User: The target is a DUF4873 domain-containing protein from an Acidimicrobiia bacterium: MSYQGYVRVIGEGGNILDVVEASLGAIDHPGHRWGGTMIVWSGGALDGKTMMVDLEVPGSFRAPALILPGPVSGKQRQVSVLGSGDSPFGS

The starting antibody Fv is: VH: EVQLVQSGAEVKKPGESLNISCKASGYSFTDYFIAWVRQLPGKGLEWMGIIDPDDSGTRYSPSFQGQVTISADKSISTAYLQWRSLKASDSAVYYCARFPMPLTDKTLWGRGTLVTVSS VL: QSVLTQPPSVSGAPGQRVTISCAGSSSNIDLLVRLYWYQQLPGTAPKLLIYGYNQRPSGVPDRFSGSKSGTSASLAITGLQAEDEADYYCQSLVVVEGIRIVFGTGTKVTVL

Folding the sequences together gives this model.
Amino acid sequence: MSYQGYVRVIGEGGNILDVVEASLGAIDHPGHRWGGTMIVWSGGALDGKTMMVDLEVPGSFRAPALILPGPVSGKQRQVSVLGSGDSPFGS
Amino acid sequence: EVQLVQSGAEVKKPGESLNISCKASGYSFTDYFIAWVRQLPGKGLEWMGIIDPDDSGTRYSPSFQGQVTISADKSISTAYLQWRSLKASDSAVYYCARFPMPLTDKTLWGRGTLVTVSS
Amino acid sequence: QSVLTQPPSVSGAPGQRVTISCAGSSSNIDLLVRLYWYQQLPGTAPKLLIYGYNQRPSGVPDRFSGSKSGTSASLAITGLQAEDEADYYCQSLVVVEGIRIVFGTGTKVTVL
Repeated sequence: MSYQGYVRVIGEGGNILDVVEASLGAIDHPGHRWGGTMIVWSGGALDGKTMMVDLEVPGSFRAPALILPGPVSGKQRQVSVLGSGDSPFGS
Repeated sequence: EVQLVQSGAEVKKPGESLNISCKASGYSFTDYFIAWVRQLPGKGLEWMGIIDPDDSGTRYSPSFQGQVTISADKSISTAYLQWRSLKASDSAVYYCARFPMPLTDKTLWGRGTLVTVSS
Repeated sequence: QSVLTQPPSVSGAPGQRVTISCAGSSSNIDLLVRLYWYQQLPGTAPKLLIYGYNQRPSGVPDRFSGSKSGTSASLAITGLQAEDEADYYCQSLVVVEGIRIVFGTGTKVTVL
């Protein structure tokens, strides 16, 4: 299954760092069953950082993910997502 | 040094056109969004619209869609707010602002342009 | 539609603490995510006091602080001074269903 829509990105202490557009699905990666991309704004809390976050898909549980910076386009940056554990969207 | 300089106060009659300007200096004009904000006498701040000077992409508040035109000329680092036909209810102070995008302390406001529209 | 509601006015004596609420509707999931506070002294342009709901720019006194909890954000002014008499606005940057700027309804702070 896949998910295309907005997600809340949750940092330390349960704080919402941002709400961003994401494209998530199943991936073929060692140790990660789901992942995809997010689009973040340059200079924001998520820009240029490799970090662990929780992702909240609307109506679902918060799922851990590693995010990694990708290419910049205009005022935005693509961010790669490597999810941990169960997918927070469909099955 | 880093500033937004707005054009001077205007006294106009209903039905007249108007173009007010907002010139940026001291920073890279195309790196930030420019917003226009109206403040009616004794009232709060109202967002009118926002422009990306890099590609002229513009988005208007629903209350102002079709009422004004927002534009930018990146060759002279200037944003514009334009009316084709002013109304008395357009009497207000108009601010341009560089909003902090992304979430930073880079907000910058012009000093405002007072527009008075009366018979 | 997205609305940020503030009390019309608050007041305090010099040296006291006042707080200003900024209550968001639940219609937008990102309404209180990218949050700012501005001070507007009479006859002047707004000035940034708080970004990222709780961060203070250089040059803003530490007696100004921001916080949020649930569907509400708050600006606190401690050690209230006569020059704090002004209008205060919260503001959100919303991107869900298109980029928009939402100003709070504004609060007049009166120093008694």

Where does it sit on the target?

Model: Numbering runs sequentially along each chain. The light chain covers target Y6, I16, D18 and V19, with light R34 forming a salt bridge to D18. Heavy M101 and P102 and light V95 rest on target W41, while heavy T30, F33 and D52 gather around target K75. All structures and outcomes here come from computational prediction, not from experiment. Each variant is compared with the reference, the best design up to that point.

User: What happens with light R34N and L93Y?

Model: Predicted binding is sharply reduced, and no reliable pose emerges. R34, in CDR-L1, pairs with target D18 and hydrogen-bonds to the target V19 backbone. Asparagine is shorter and neutral, so it cannot keep the salt bridge. L93 has no stable target contact, though a bulkier tyrosine there could also contribute.

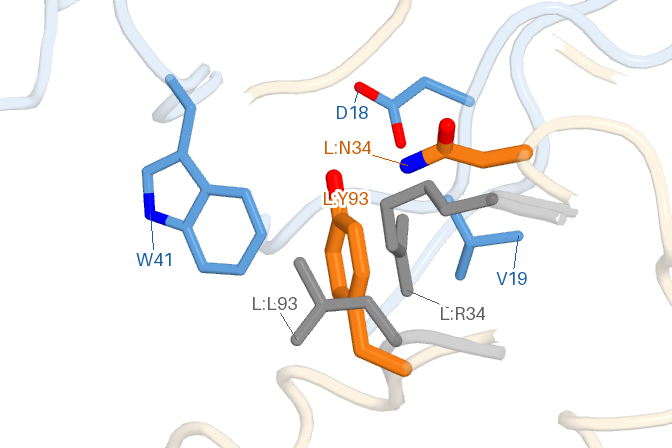
Light R34N and L93Y near target D18, V19 and W41, with old side chains gray, new ones orange and target residues blue. Only one of the repeated predictions is pictured each time, with dashes for its possible hydrogen bonds; some don't hold up in repeat predictions, and the text doesn't count them.

User: And light Q55N with I101L?

Model: This variant is predicted to bind better and becomes the reference. In CDR-L2, Q55 has no lasting contact, whereas the shorter N55 hydrogen-bonds to the target I16 backbone. Light 101 stays off the target either way. The pose shifts: heavy L103 gains packing and a backbone hydrogen bond with target D18, and light Y53 meets I16, while light I29 and D30 leave V19 and light V33 leaves D18. The gain may reflect this whole rearrangement.

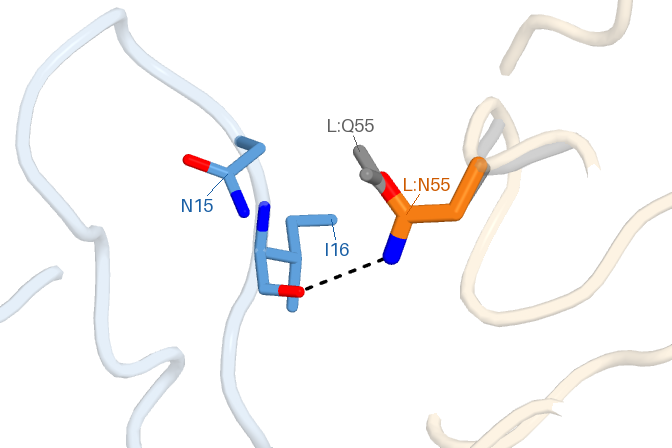
Light Q55N beside target N15 and I16.

User: What about heavy P102G and light N55K?

Model: Predicted binding is reduced. P102, in CDR-H3, lies against target W41, G43 and G44; glycine gives up the ring and its rigidity, and only grazes S42 to G44. K55 loses the bond to target I16. The pose moves, returning light I29 and D30 to target V19 and separating heavy L103 from D18.

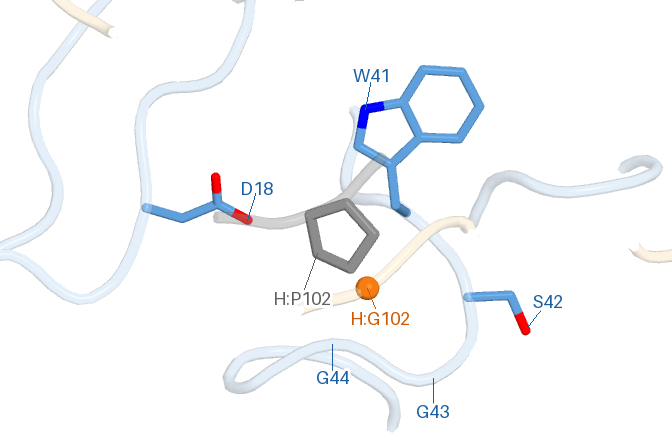
Heavy P102G with target D18, W41, S42, G43 and G44.

User: How do heavy P102Y and T104N fare?

Model: They are predicted to diminish binding greatly, leaving no dependable pose. P102 fits against the target's W41 and glycine loop, which T104 just brushes. Tyrosine may be too large for that spot, but the asparagine could matter too.

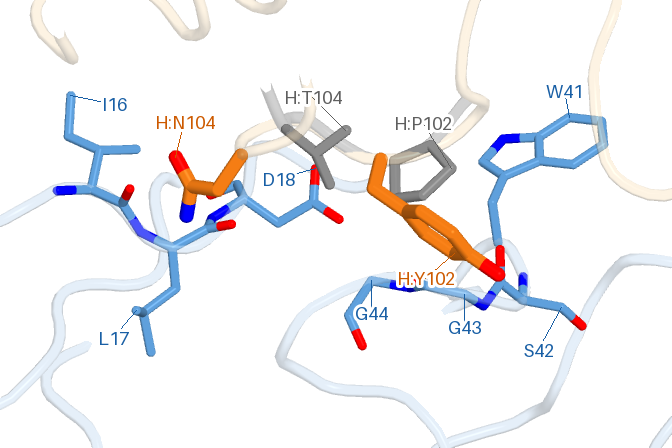
Heavy P102Y and T104N near target I16 to D18 and W41 to G44.

User: What follows from heavy D52T with light V95T?

Model: The variant is predicted to bind far more weakly and cannot be placed with confidence. D52, in CDR-H2, forms a salt bridge with target K75 that neutral threonine cannot supply. V95, in CDR-L3, only skims target Y6 in the reference, so the lost charge is the likelier cause.

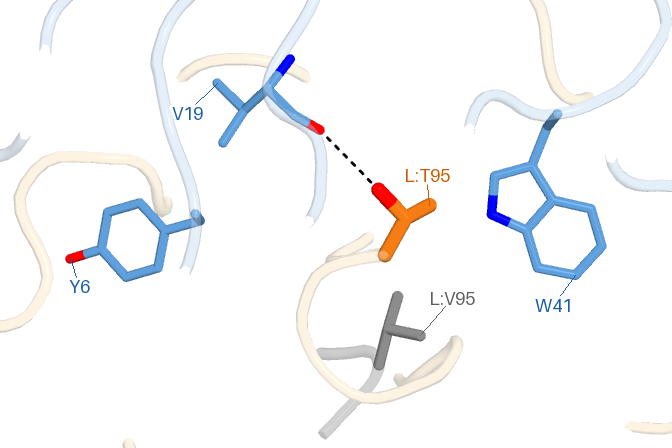
Light V95T beside target Y6, V19 and W41.

User: And heavy M101S with L103M?

Model: This pair is predicted to bind worse. M101 covers target W41, whereas the small S101 hydrogen-bonds to the S42 backbone and contacts G43. M103 settles on target G44, abandoning leucine's contacts with D18. The pose shifts, and light Y53 leaves target I16. The new hydrogen bond apparently does not repay these losses.

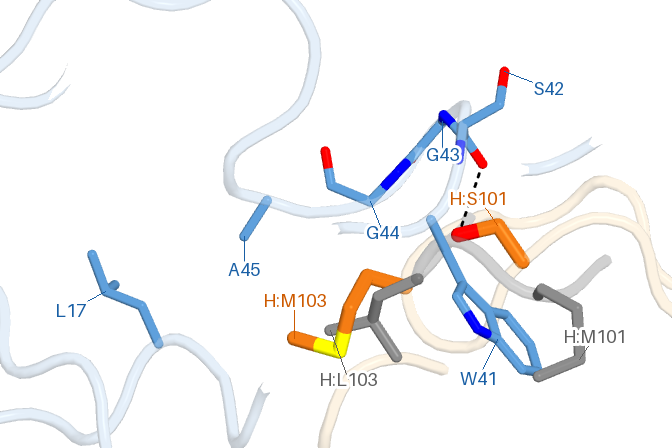
Heavy M101S and L103M near target L17 and W41 to A45.

User: What do heavy D54R and light I99W do?

Model: Predicted binding is greatly reduced, with no trustworthy pose. D54, in CDR-H2, also forms a salt bridge to target K75, and arginine would turn that attraction into repulsion. I99 has only glancing contact with target W41, where tryptophan might add crowding.

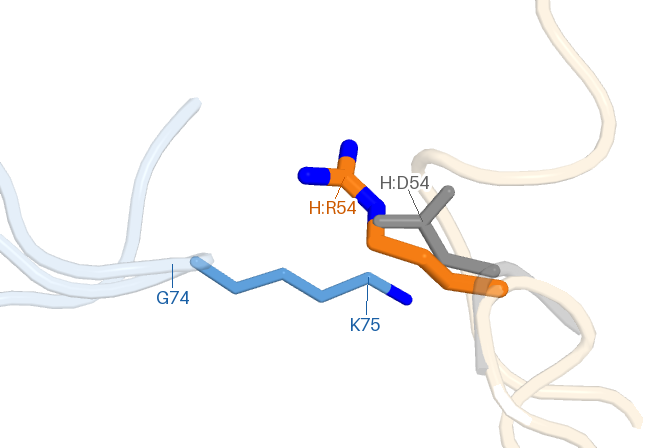
Heavy D54R beside target G74 and K75.

User: How about heavy T30I and light G52P?

Model: The variant is predicted to bind more weakly. Heavy 30, in CDR-H1, keeps its hydrogen bond to target K75, which uses backbone atoms. Light P52 loses glycine's faint contact with target I16. The bonds from light N55 to I16 and heavy L103 to D18 also vanish, although light V95 gains packing on target W41. Proline may constrain CDR-L2 unfavorably.

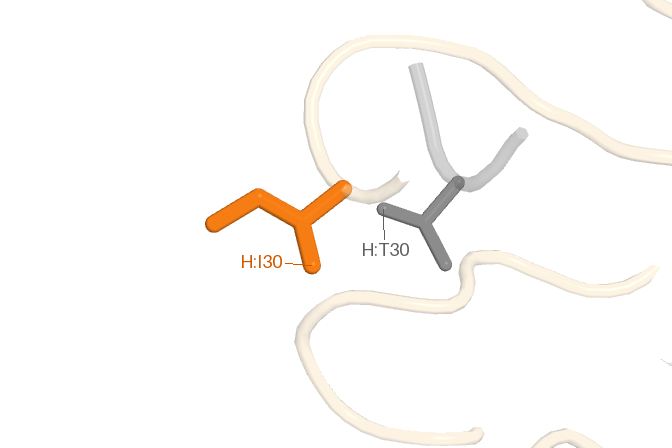
Close-up of heavy T30I.

User: What happens with light V95D and V96F?

Model: Predicted binding is improved, and this becomes the reference. Where V95 merely brushes target Y6, D95 makes a backbone hydrogen bond to it and further hydrogen bonds to Y6 and W41. Both aromatic side chains carry a donor, which suits a carboxylate. F96 keeps valine's packing on Y6 and adds a backbone hydrogen bond. Either substitution, or both, may account for the gain.

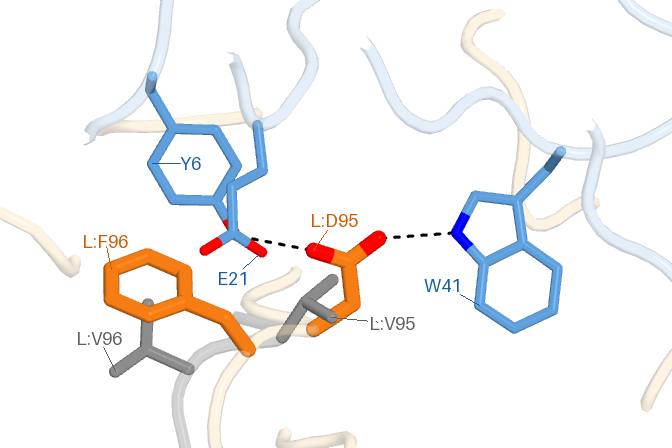
Light V95D and V96F with target Y6, E21 and W41.

User: And light R34S with D95N?

Model: These are predicted to diminish binding severely, and no pose is convincing. Serine cannot reproduce R34's salt bridge to target D18. Asparagine keeps the shape of D95 but swaps an acceptor for a donor, which may suit target Y6 and W41 less well.

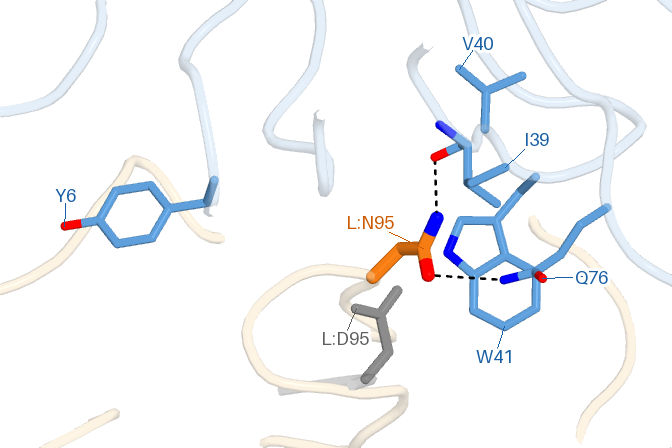
Light D95N near target Y6, I39, V40, W41 and Q76.

User: What about heavy D31Y and T104L?

Model: The variant is predicted to bind much worse, without a reliable pose. D31 lies at the edge of target K75, and T104 at the edge of G43 and G44. Both replacements are larger, so crowding is possible, but such light contacts explain little.

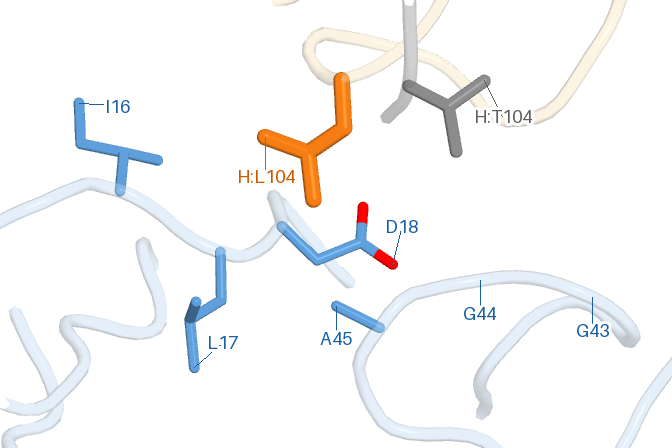
Heavy T104L near target I16 to D18 and G43 to A45.

User: How does heavy D54R fare alongside heavy L103T?

Model: Predicted binding is again sharply reduced, with no confident placement. Arginine once more removes a salt bridge to target K75, and threonine offers less nonpolar surface than L103 for packing on D18. Two poor outcomes with different partners cast suspicion on D54R without isolating it.

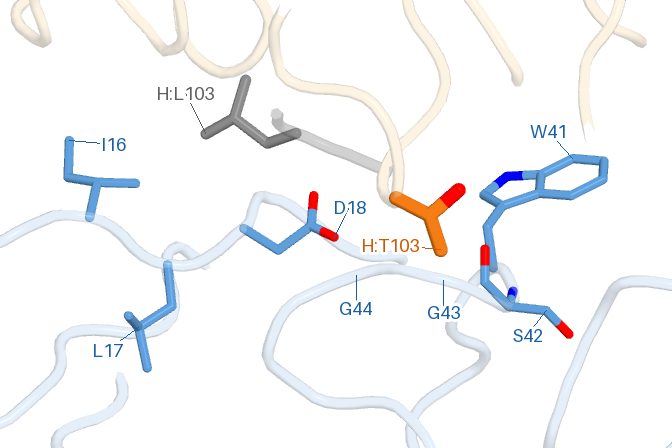
Heavy L103T near target I16 to D18 and W41 to G44.

User: What do light L32F and E97P do?

Model: They are predicted to boost binding, making this variant the reference. L32, in CDR-L1, has no consistent contact, but F32 reaches a patch formed by target V7, R8, E56, V57 and P58. A broad ring plausibly suits their nonpolar portions. Light 97 stays off the target, though proline could stiffen CDR-L3. Heavy L103 adds packing on target L17, while light V33 loosens from Y6 and V19, and light K68 comes near the like charge of target R62.

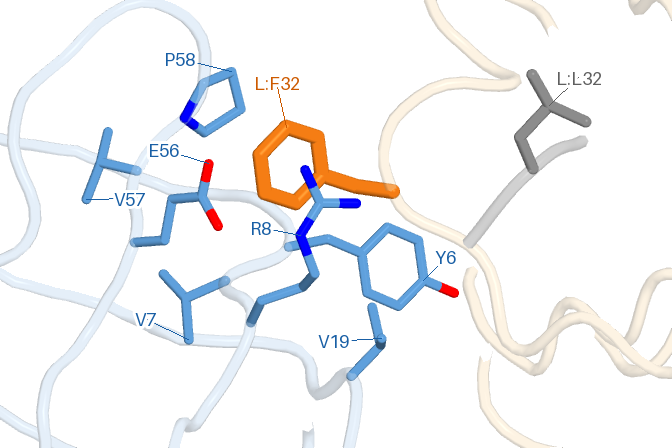
Light L32F with target Y6 to R8, V19 and E56 to P58.

User: And light L31F with R34Y?

Model: The variant is predicted to bind far more weakly and finds no dependable pose. L31 makes a backbone hydrogen bond to target R8, which a larger side chain might disturb. Tyrosine could mimic R34's packing on target V19, but not its charge pairing with D18.

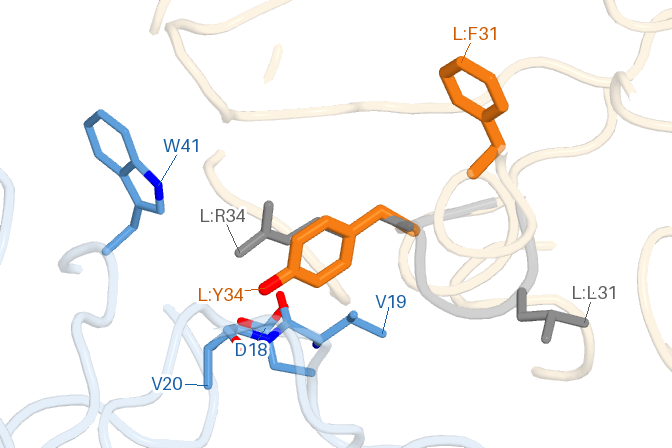
Light L31F and R34Y near target D18, V19, V20 and W41.

User: What follows from heavy D31G and light V33K?

Model: Predicted binding is greatly reduced. Heavy 31 grazes target K75 before and after. V33 only skims target V19, whereas K33 lies against Y6 and V19, and neighboring light F32 loses V7, R8 and E56. The long, charged lysine may push that ring out of place.

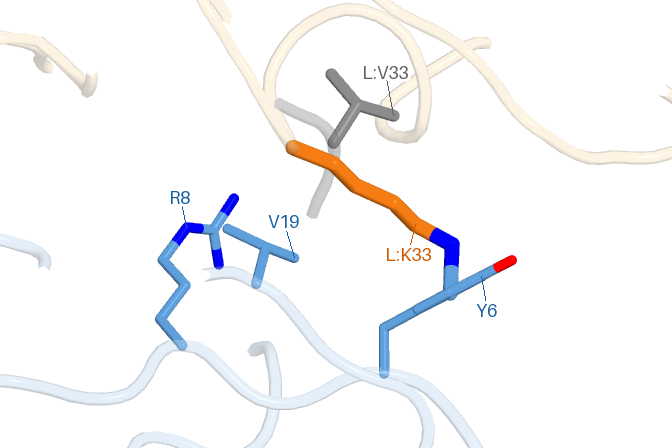
Light V33K with target Y6, R8 and V19.

User: How about heavy T104E and light V94L?

Model: This pair is predicted to bind much worse. E104 still brushes target G43, though no longer G44, and L94 grazes target Y6 as valine does. Light I99 even gains packing on target W41, and light K68 moves away from R62. The contacts do not explain so large a drop.

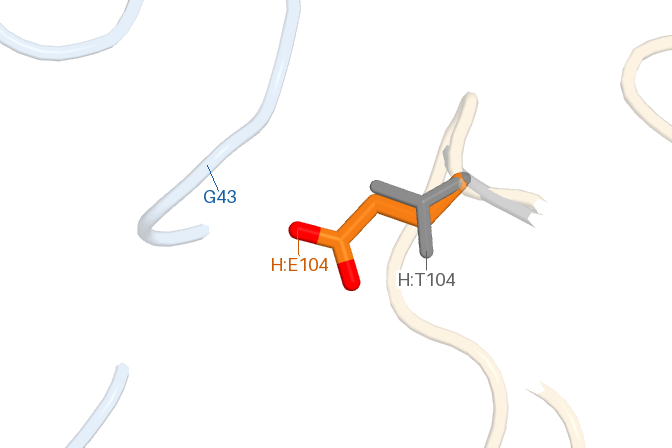
Heavy T104E beside target G43.

User: What happens with heavy D31S and D52E?

Model: Predicted binding is essentially unchanged, so the reference stays. S31 retains a faint contact with target K75, and E52 preserves both the packing and the salt bridge. This suggests that charge matters more than exact length at heavy 52, and is dispensable at heavy 31.

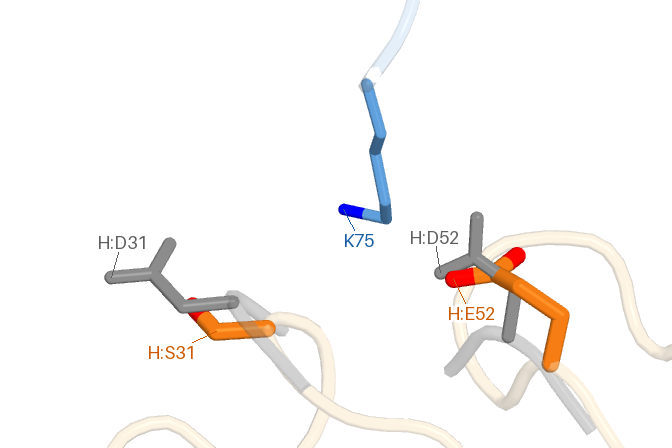
Heavy D31S and D52E around target K75.

User: And light F32I with F96Y?

Model: The variant is predicted to bind worse. I32 loses the patch that F32 covers, from target V7 and R8 to E56, V57 and P58; like leucine, it seems to lack the reach. Y96 keeps the backbone bond to target Y6 and packing on E21, but no longer packs on Y6. Light D95 also loses packing on target W41.

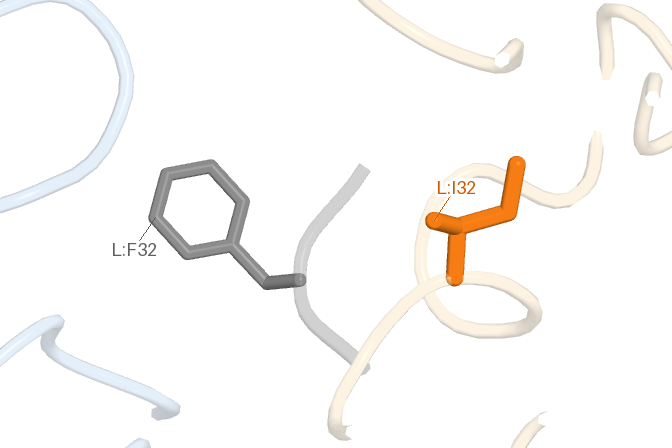
Close-up of light F32I.

User: Which design is best overall?

Model: The one carrying light L32F, Q55N, V95D, V96F, E97P and I101L, with the heavy chain unaltered. It is predicted to bind far better than the start, with a confidently modelled interface.

Its sequence is: VH: EVQLVQSGAEVKKPGESLNISCKASGYSFTDYFIAWVRQLPGKGLEWMGIIDPDDSGTRYSPSFQGQVTISADKSISTAYLQWRSLKASDSAVYYCARFPMPLTDKTLWGRGTLVTVSS VL: QSVLTQPPSVSGAPGQRVTISCAGSSSNIDLFVRLYWYQQLPGTAPKLLIYGYNNRPSGVPDRFSGSKSGTSASLAITGLQAEDEADYYCQSLVDFPGIRLVFGTGTKVTVL

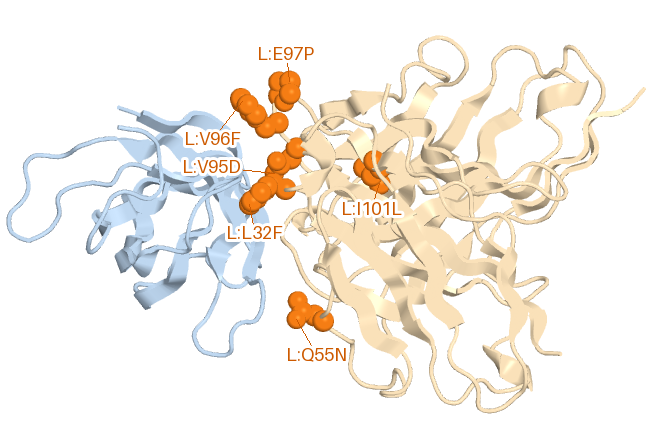
The final complex, with the target pale blue, the binder pale orange and side chains that differ from the start as orange spheres.

User: What does this target want from a binder?

Model: Substitutions come in pairs here, so individual preferences are inferences. The predictions favor complementary charges at two anchors: arginine at light 34 for target D18, and acids at heavy 52 and 54 for target K75, with glutamate tolerated at 52.

Around target Y6 and W41, they favor a hydrogen-bond acceptor, aspartate, at light 95, phenylalanine at light 96, and nonpolar packing from heavy M101 and P102. Heavy L103 suits target I16 to D18, and a short amide at light 55 reaches the I16 backbone. Phenylalanine at light 32 extends the interface to target V7, R8 and E56 to P58.

They disfavor removing or reversing the anchoring charges, putting lysine at light 33 or 55, and placing proline at light 52. Heavy P102 and T104 are also best retained: every variant altering either is predicted to bind worse, even though T104 hardly contacts the target.